Interviewer: What is the target?

Designer: A sporulation protein from Ruminococcus sp., possibly just one domain. The site spans several strands and neighboring loops.

Interviewer: The target sequence is: MIAVNQKPIFADRIELSGNTDIYFDRCRRLLECTDMLMLLEAGGHRIAVWGHSLSASDYSSSGLHISGEIRAIEFDGGL

The starting antibody Fv is: VH: EVQLEESGGGLVTPGGSLRLSCAASGYDISLYVTSWVRQTPEKRLEWVAFIWAFTSFISYPDTVKGRFTISRDDAKNTLYLQMSSLQSEDTAMYYCTRWGVVSPGYWGRGTTLTVSS VL: QAVVTQESALTTSPGETVTLTCRSSTGAMTKGDLTNWVQEKPDHLFTGLIGATSIRFAGVPVRFSGSLIGGKAALTITGAQTEDEAIYFCALWNIDHKVFGGGTKLTVL

Co-folded model of the target and the binder:
Amino acid sequence: MIAVNQKPIFADRIELSGNTDIYFDRCRRLLECTDMLMLLEAGGHRIAVWGHSLSASDYSSSGLHISGEIRAIEFDGGL
Amino acid sequence: EVQLEESGGGLVTPGGSLRLSCAASGYDISLYVTSWVRQTPEKRLEWVAFIWAFTSFISYPDTVKGRFTISRDDAKNTLYLQMSSLQSEDTAMYYCTRWGVVSPGYWGRGTTLTVSS
Amino acid sequence: QAVVTQESALTTSPGETVTLTCRSSTGAMTKGDLTNWVQEKPDHLFTGLIGATSIRFAGVPVRFSGSLIGGKAALTITGAQTEDEAIYFCALWNIDHKVFGGGTKLTVL
């Protein structure tokens, strides 16, 4: 499943599966990692994933997986 | 340039209804978390409605739950607040906000609701 | 429900560093208790400054910083300027609860 609810910000790939799983195929840094907020850098932008019971896994050279109840995904180059 | 313009405020008697509108420009309202915040005559800020991006999840505090309804018309790039069963405690300046990544960074100039008998 | 408390008023001078605080009635704040800071200037001009306790909103001057100090959220203005005279609200934020403090009136000589 490929779900992008807005125009691509960069060449990297972001996959959202329903409201429970989001996958980043590249992630430069994971800046905040709490059960309500994942804040990360990818493709030169800051990205926030808001929700409940969020957890991060597979944070490695090949990507990042965030799971839980995803309520919002925001992209902002101005962070 | 991001702009938010509220309208639809006015004078209403207790028990009445009113709909507020917030016209958004400079961005796509469906891509950002947006909310309604009010400032009472005592200068207290109170969050009154919240709509999430993507999932369109909606939240209200107990003080307005069941009386207020937030909605979004993506084609018109407009946020709404339908208010019913209005009480004197609902008197306030109502602001539309667009969130940045983690903060309500952009605010409109507000529209005034007065509930008076 | 939580009550969020701020100093009612603070006075500083241009060039000084001033810190505003934000305390929750439910106990010490932790990283999971995200806070926002909002500035109100005359006439009803609201601007978001800080979210998630420490993240500046786009375009906010670097003299504004947010932190968690001793179980309280803090807004620090390093090198205050006369245009920083305003009312500053904090809000304790999580996905289920959003509570504003009463606001701090900051006077800059």
């Amino acid at each position: 499943m490929i779900a992008v609810n807005q125009k691509p910000i960069f060449a990297d790939r972001i996959e959202l599966s329903g409201n429970t799983d989001i996958y980043f195929d590249r992630c430069r840094r994971l800046l905040e990692c709490t059960d309500m907020l994942m804040l990360l850098e990818a493709g030169g932008h800051r990205i926030a994933v808001w929700g409940h019971s969020l957890s991060a896994s597979d944070y490695s050279s090949s990507g990042l997986h965030i799971s839980g109840e995803i309520r919002a995904i925001e992209f902002d180059g101005g962070l | 340039e991001v702009q938010l313009e509220e309208s639809g405020g006015g004078l209403v008697t207790p028990g009445g209804s009113l709909r507020l509108s917030c016209a958004a420009s400079g961005y796509d309202i469906s891509l950002y978390v947006t909310s309604w915040v009010r400032q009472t005559p005592e200068k207290r800020l109170e969050w009154v409605a919240f709509i999430w991006a993507f999932t369109s999840f909606i939240s209200y505090p107990d003080t307005v739950k069941g009386r207020f309804t937030i909605s979004r018309d993506d084609a018109k790039n407009t946020l709404y607040l339908q208010m019913s069963s209005l009480q004197s405690e609902d008197t306030a300046m109502y602001y539309c906000t667009r969130w940045g990544v983690v903060s309500p960074g952009y605010w409109g100039r507000g529209t005034t609701l007065t509930v008076s008998s | 429900q939580a009550v969020v408390t701020q100093e009612s008023a603070l006075t500083t001078s241009p060039g000084e560093t001033v810190t505003l605080t934000c305390r929750s009635s439910t106990g010490a704040m932790t990283k999971g208790d995200l806070t926002n800071w909002v500035q109100e200037k005359p006439d009803h001009l609201f601007t978001g400054l800080i979210g998630a306790t420490s993240i500046r909103f786009a375009g906010v001057p670097v003299r504004f910083s947010g932190s968690l100090i001793g179980g309280k959220a803090a807004l620090t203005i390093t090198g205050a300027q006369t245009e920083d005279e305003a009312i500053y609200f904090c809000a304790l934020w999580n996905i289920d609860h959003k509570v504003f403090g009463g606001g701090t009136k900051l006077t800059v000589l």

How should we read the trials?

Designer: Structures and binding effects are all computed, never measured. H: and L: mark heavy- and light-chain residues, numbered sequentially; unprefixed residues are the target's. Each trial is compared with the template, the best design so far.

Interviewer: Trial 1 makes H:p.Leu31Ile, H:p.Tyr32Lys, H:p.Ala53Asn and L:p.Gly32Ser. H:Tyr32 grazes Phe75, and H:Ala53 grazes Ile73.

Designer: Predicted binding is essentially unchanged, so the template stays. H:Asn53 hydrogen-bonds to Ile73's backbone, but the other new residues remain peripheral.

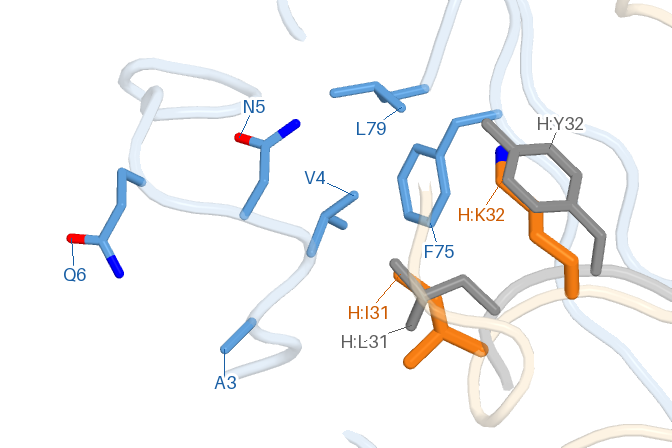
H:p.Tyr32Lys and H:p.Leu31Ile near Val4, Phe75 and Leu79, with old side chains gray, new ones orange and target residues blue. In every panel, a dashed line is a polar contact in that particular model; a bond that most other predictions lack is treated as absent in the text.

Interviewer: Trial 2 combines H:p.Trp52Arg, L:p.Ala58Gln, L:p.Asn94Ile and L:p.Asp96Gln. H:Trp52, in CDR-H2, lies against Trp50 and Ala72.

Designer: Computed binding goes down, and no reliable arrangement emerges. Arginine may be a poor substitute for a broad ring on this nonpolar patch.

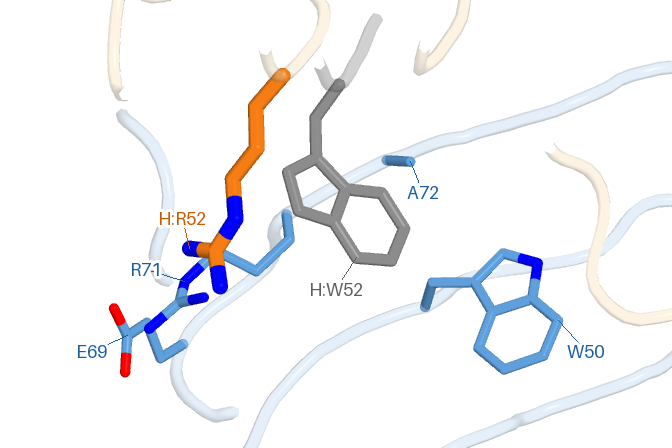
H:p.Trp52Arg overlaid on the template's pose, near Trp50 and Ala72.

Interviewer: In trial 3, H:p.Phe57Tyr and L:p.Leu34Val alter residues touching Arg71 and Trp50, respectively.

Designer: Predicted affinity rises, and this becomes the template. Both contacts survive, and tyrosine's hydroxyl hydrogen-bonds to Arg71. The antibody resettles, letting H:Val101's backbone bond to Glu74. These polar links plausibly help.

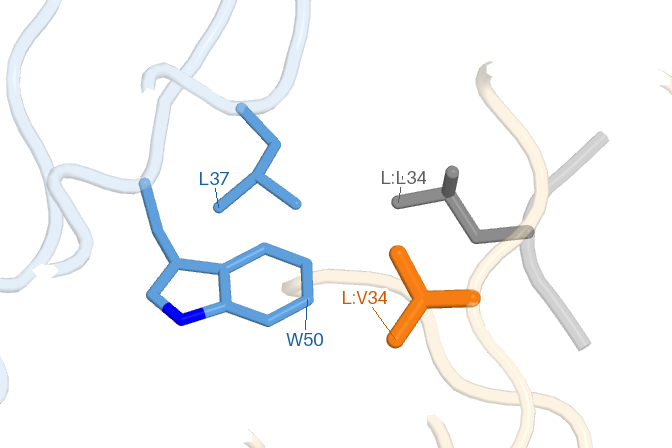
L:p.Leu34Val beside Leu37 and Trp50.

Interviewer: Trial 4 brings H:p.Ala53Pro, H:p.Phe54Leu and H:p.Trp99Phe. The old residues brush Ile73, rest on Phe75 and make no steady contact, respectively.

Designer: Predicted binding is stronger, and all three carry forward. In an adjusted pose, H:Pro53 meets Ala72, while H:Leu54 nestles against Ile70, Arg71 and Ala72, bonding backbone to backbone with Arg71. A stiffer, slimmer loop may fit this strand better.

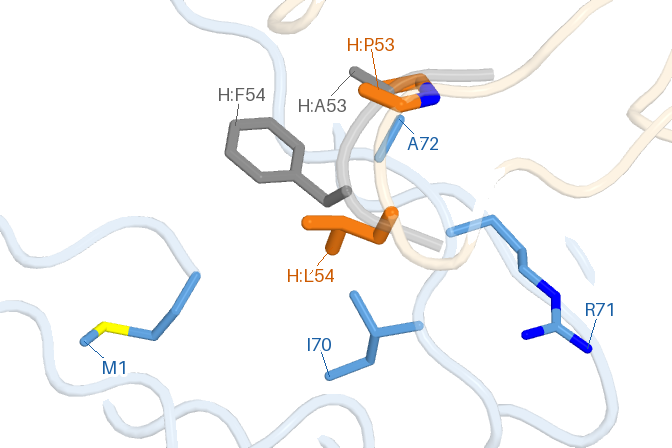
H:p.Phe54Leu and H:p.Ala53Pro by Ile70, Arg71 and Ala72, with the old binder overlaid on the new pose.

Interviewer: Trial 5 has H:p.Thr55Asn, L:p.Asn94Leu and L:p.Ile95Pro. H:Thr55 touches Asn19 and bonds to Arg71; L:Asn94 touches Met36; L:Ile95 spans Met36, Gly51, His52 and Arg71.

Designer: The set is computed to be unfavorable. H:Asn55 bonds to Asn19, but proline loses Gly51 and Arg71, and L:Leu94 only skims Met36. Thinner CDR-L3 packing may be the cost.

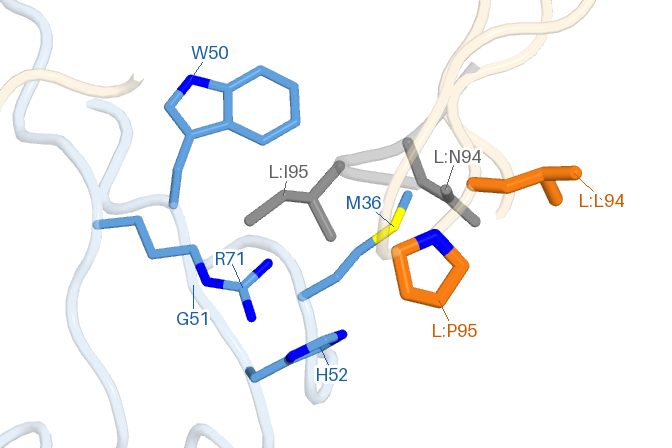
L:p.Ile95Pro and L:p.Asn94Leu near Met36, His52 and Arg71.

Interviewer: What about trial 6, with H:p.Tyr32Pro, H:p.Thr55Val and L:p.Asp96Glu? The original residues hydrogen-bond to Leu79's backbone, Arg71 and His52, respectively.

Designer: Predicted affinity falls sharply. Those bonds all vanish, which probably matters collectively: proline and valine lack hydroxyls, and the longer glutamate leaves His52.

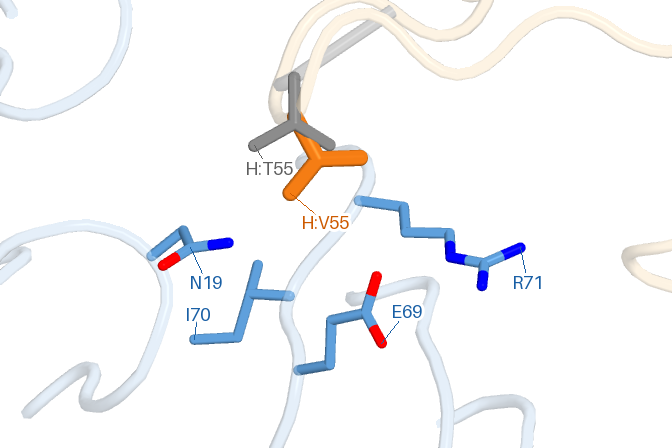
H:p.Thr55Val between Asn19 and Arg71.

Interviewer: Trial 7 changes CDR-H2 through H:p.Leu54Phe, H:p.Thr55Gly and H:p.Tyr57Phe. These positions all meet Arg71, with H:Tyr57 also touching His52.

Designer: This is predicted to impair binding. H:Phe54 keeps the backbone bond but leaves Ile70 and Ala72, glycine loses contact, and H:Phe57 leaves His52. The loop seems to fit less snugly.

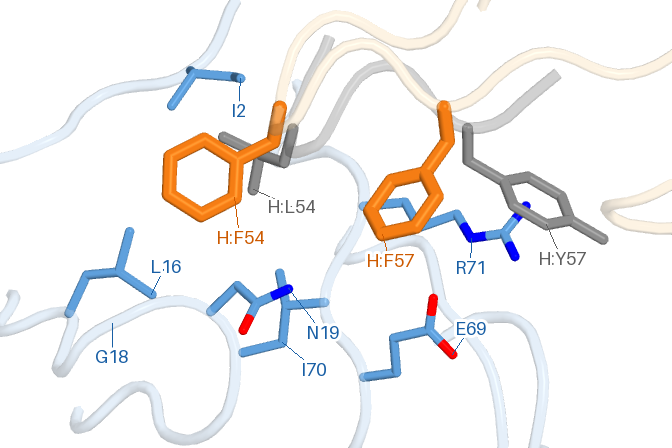
H:p.Leu54Phe and H:p.Tyr57Phe near Ile2, Glu69 and Arg71.

Interviewer: Trial 8 tries H:p.Ser103His, L:p.Ile55Glu, L:p.Trp93Ile and L:p.Ile95Lys. H:Ser103 bonds to Glu74, L:Ile55 touches Leu39 and Arg46, and L:Trp93 meets Trp50, near L:Ile95's patch.

Designer: Computed binding goes down steeply, with no dependable pose. Charging two nonpolar contacts while removing serine's hydroxyl could explain it.

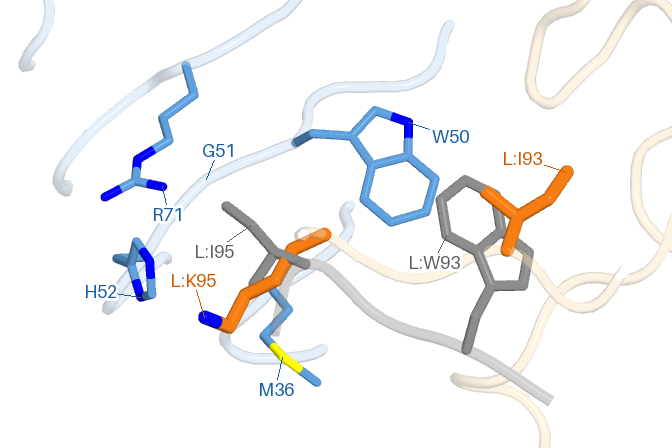
L:p.Ile95Lys and L:p.Trp93Ile near Trp50, His52 and Arg71.

Interviewer: Trial 9 makes H:p.Leu54Pro, H:p.Tyr57Phe, H:p.Pro104Gln and L:p.Gly32Arg. The first two positions flank Arg71; the others graze Gly77 and Thr34.

Designer: Predicted binding is weaker, despite a salt bridge from L:Arg32 to Asp35. The antibody moves and position 54 loses its backbone bond, perhaps because proline has no amide hydrogen to donate.

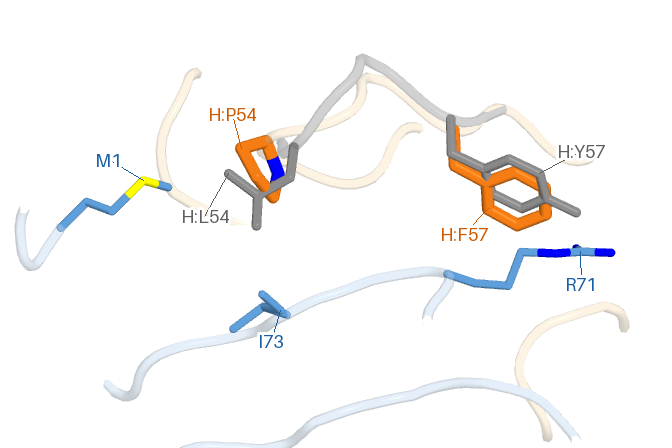
H:p.Leu54Pro and H:p.Tyr57Phe near Arg71 and Ile73, with the old binder overlaid on the new pose.

Interviewer: Trial 10 uses H:p.Ser103Gly, L:p.Ile55Thr and L:p.Ile95Leu, at the contacts with Glu74, Leu39 and the His52 patch.

Designer: Predicted affinity falls a long way, and the complex cannot be placed confidently. Losing the hydroxyl or either isoleucine's shape might be responsible.

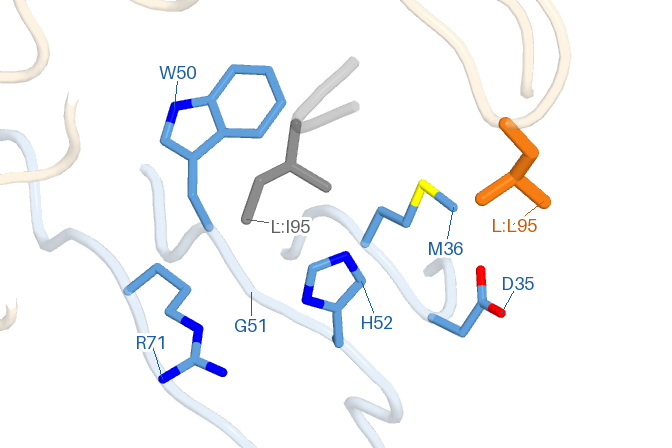
L:p.Ile95Leu overlaid on the template's pose, near Met36, His52 and Arg71.

Interviewer: Trial 11 combines H:p.Thr55Asp, H:p.Ser103Thr, L:p.Met29Leu and L:p.Lys31Thr. The heavy-chain residues bond to Arg71 and Glu74; the CDR-L1 pair has no steady contact.

Designer: The combination is computed to be favorable and becomes the template. H:Asp55 bonds to Asn19 instead, and H:Thr103 preserves the Glu74 bonds. L:Thr31 and L:Gly32's backbone both bond to Glu32, an added anchor that may explain the gain.

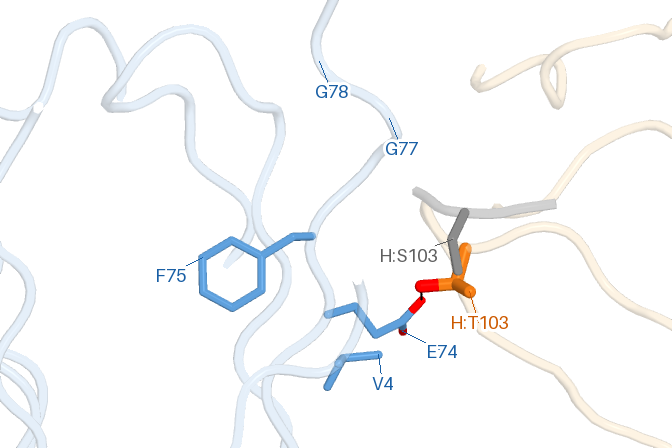
H:p.Ser103Thr beside Glu74 and Phe75.

Interviewer: Trial 12 pairs H:p.Gly105Glu, at a position without steady contact, with L:p.Gly32Ser, at that Glu32 backbone bond.

Designer: Predicted binding is much weaker, with no trustworthy pose. Either glycine may permit a necessary loop shape, although L:Ser32 was tolerated in trial 1, before that bond existed.

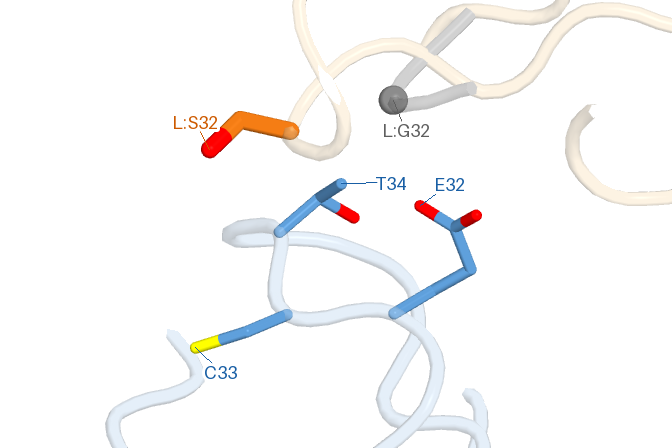
L:p.Gly32Ser near Glu32 and Thr34.

Interviewer: Trial 13 introduces H:p.Val102Trp, H:p.Thr103Ile, L:p.Trp93Leu and L:p.Ile95Tyr. H:Val102 touches Arg46, Ala48 and Glu74 through Asp76; H:Thr103 holds Glu74; both light-chain residues contact Trp50.

Designer: Computed binding goes down markedly. Tryptophan reaches more residues and tyrosine bonds to Arg71, but H:Ile103 releases Glu74 and L:Leu93 hardly reaches Trp50. Extra bulk apparently cannot offset these losses.

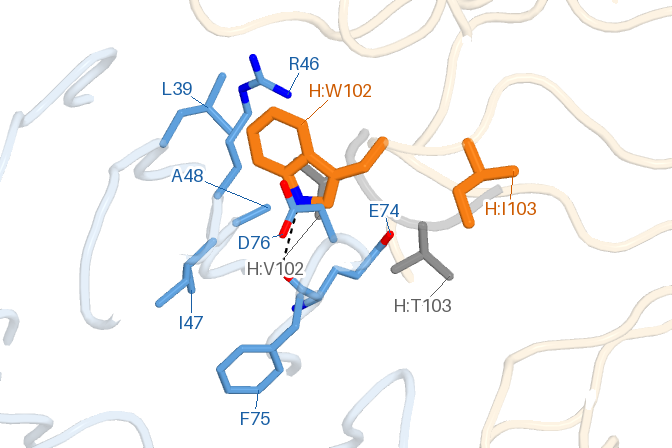
H:p.Val102Trp and H:p.Thr103Ile near Arg46, Ala48 and Glu74.

Interviewer: Trial 14 has L:p.Val34Thr, L:p.Trp93Ile and L:p.Asn94Thr. The first two positions touch Trp50, the third Met36.

Designer: Predicted affinity holds about level, so the template stays. L:Thr34 moves to Leu37, but L:Ile93 keeps Trp50 and H:Phe99 joins it, possibly compensating.

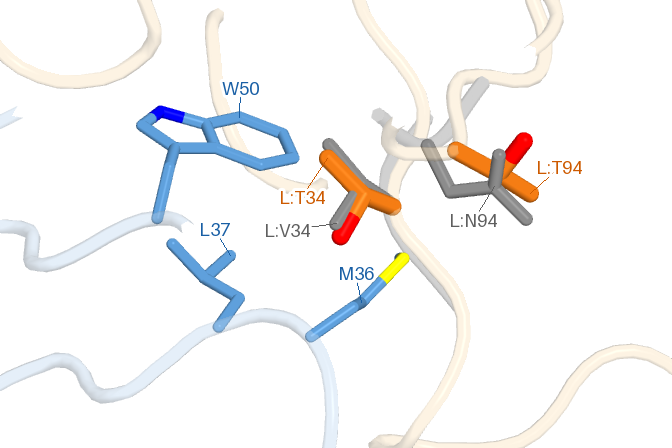
L:p.Val34Thr and L:p.Asn94Thr near Met36, Leu37 and Trp50.

Interviewer: Trial 15 makes H:p.Leu54Phe, H:p.Tyr57Phe and L:p.Ile95Ala, replacing residues that all contact Arg71.

Designer: These mutations are predicted to impair binding. All three positions lose Arg71, and H:Phe54 turns toward the target's N-terminus. Alanine is probably too short to cover isoleucine's patch.

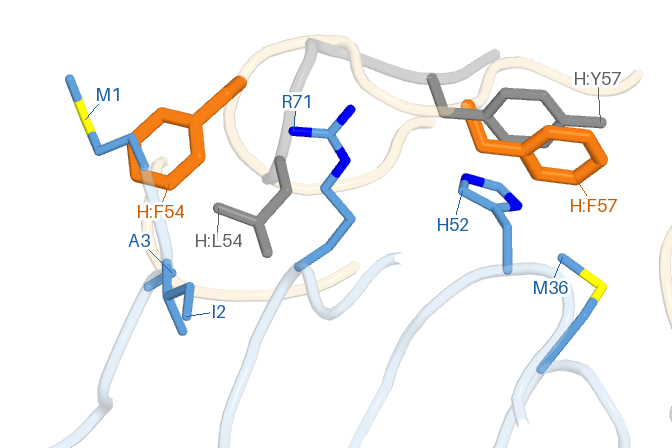
H:p.Leu54Phe and H:p.Tyr57Phe near Ile2, His52 and Arg71, with the old binder overlaid on the new pose.

Interviewer: Trial 16 applies H:p.Leu31Phe, H:p.Val33Trp and H:p.Val101Phe. The CDR-H1 pair lightly touches Ala3, Val4 and Ala72; H:Val101 sits against Leu37 and Trp50.

Designer: Predicted affinity falls substantially. The rings gain contacts, including Asn5 and Ala48, but CDR-H2 loses packing against Trp50, Ile70 and Ala72. Their bulk may lever the antibody out of position.

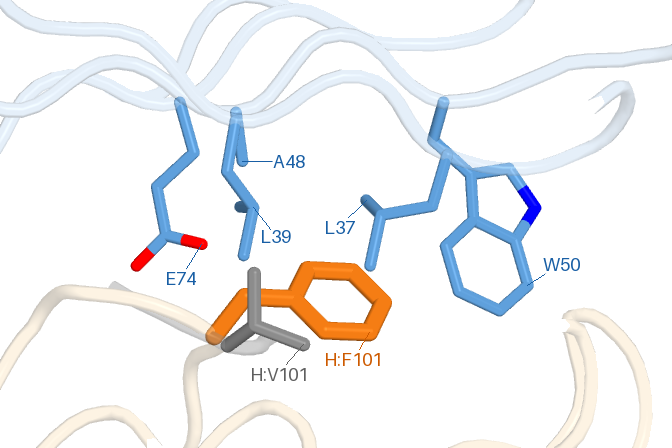
H:p.Val101Phe near Leu37, Ala48 and Trp50.

Interviewer: Trial 17 brings H:p.Trp52Met, H:p.Pro53Met, H:p.Val101Asn and L:p.Thr31Arg. The first two positions touch Ala72, H:Val101 meets Leu37 and Trp50, and L:Thr31 bonds to Glu32.

Designer: Computed binding goes down. L:Arg31 forms a salt bridge with Glu32, but L:Gly32's bond disappears. H:Met52 leaves Ala72 and polar H:Asn101 leaves Leu37, suggesting poorer nonpolar packing.

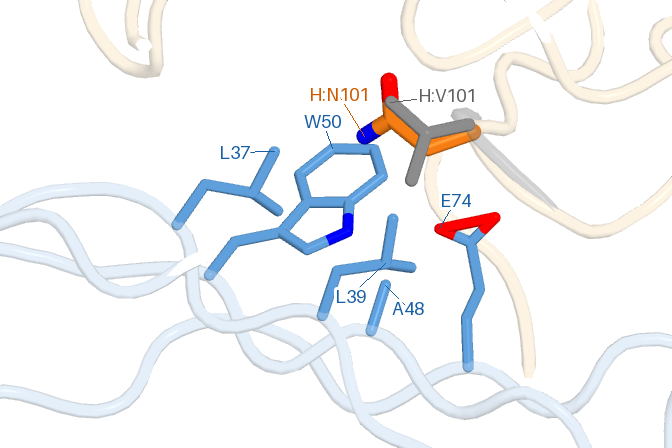
H:p.Val101Asn near Leu37, Trp50 and Glu74.

Interviewer: In trial 18, H:p.Gly100Ser and L:p.Asn94Thr change residues that graze Glu74 and rest against Met36, respectively.

Designer: Predicted binding is weaker. Serine bonds to Glu74, but the antibody repositions and H:Leu54 loses its Arg71 backbone bond. Since trial 14 tolerated L:Thr94, serine is the likelier cause.

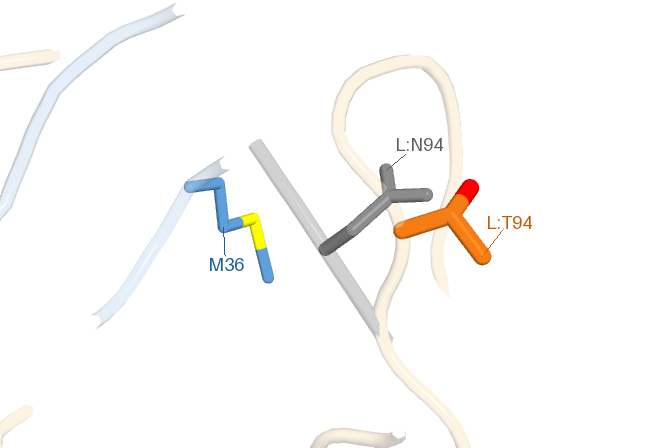
L:p.Asn94Thr beside Met36, with the old binder overlaid on the new pose.

Interviewer: Which design is best overall?

Designer: The trial 11 design, which also carries the mutations from trials 3 and 4. Its predicted binding is far stronger than the start's, with moderate confidence in the interface. Its sequence is: VH: EVQLEESGGGLVTPGGSLRLSCAASGYDISLYVTSWVRQTPEKRLEWVAFIWPLDSYISYPDTVKGRFTISRDDAKNTLYLQMSSLQSEDTAMYYCTRFGVVTPGYWGRGTTLTVSS VL: QAVVTQESALTTSPGETVTLTCRSSTGALTTGDVTNWVQEKPDHLFTGLIGATSIRFAGVPVRFSGSLIGGKAALTITGAQTEDEAIYFCALWNIDHKVFGGGTKLTVL

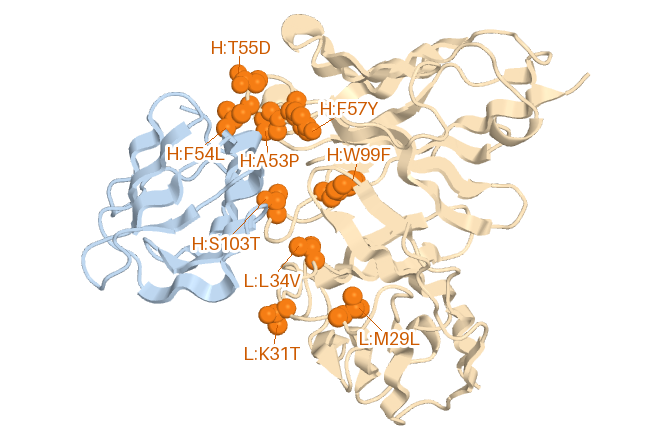
The final complex, with the target pale blue, the binder pale orange and side chains differing from the start as orange spheres.

Interviewer: What does this target want from a binder?

Designer: Mutations came in groups, so individual preferences are inferences. The predictions favor nonpolar cover around Trp50 and the strand from Ile70 to Ala72: H:Trp52, H:Pro53, H:Leu54, H:Tyr57 and L:Ile95, with tryptophan or isoleucine at L:93. Compact valines suit H:101 and H:102, and isoleucine at L:55 covers Leu39.

They also favor hydrogen bonds from H:Leu54's backbone to Arg71, from the CDR-H3 backbone and a small hydroxyl side chain at H:103 to Glu74, from L:Thr31 and L:Gly32 to Glu32, and from aspartates at H:55 and L:96 to Asn19 and His52.

They argue against charging nonpolar contacts, crowding the interface with large rings, replacing CDR-H3 glycines, or trading established packing and backbone bonds for a new salt bridge.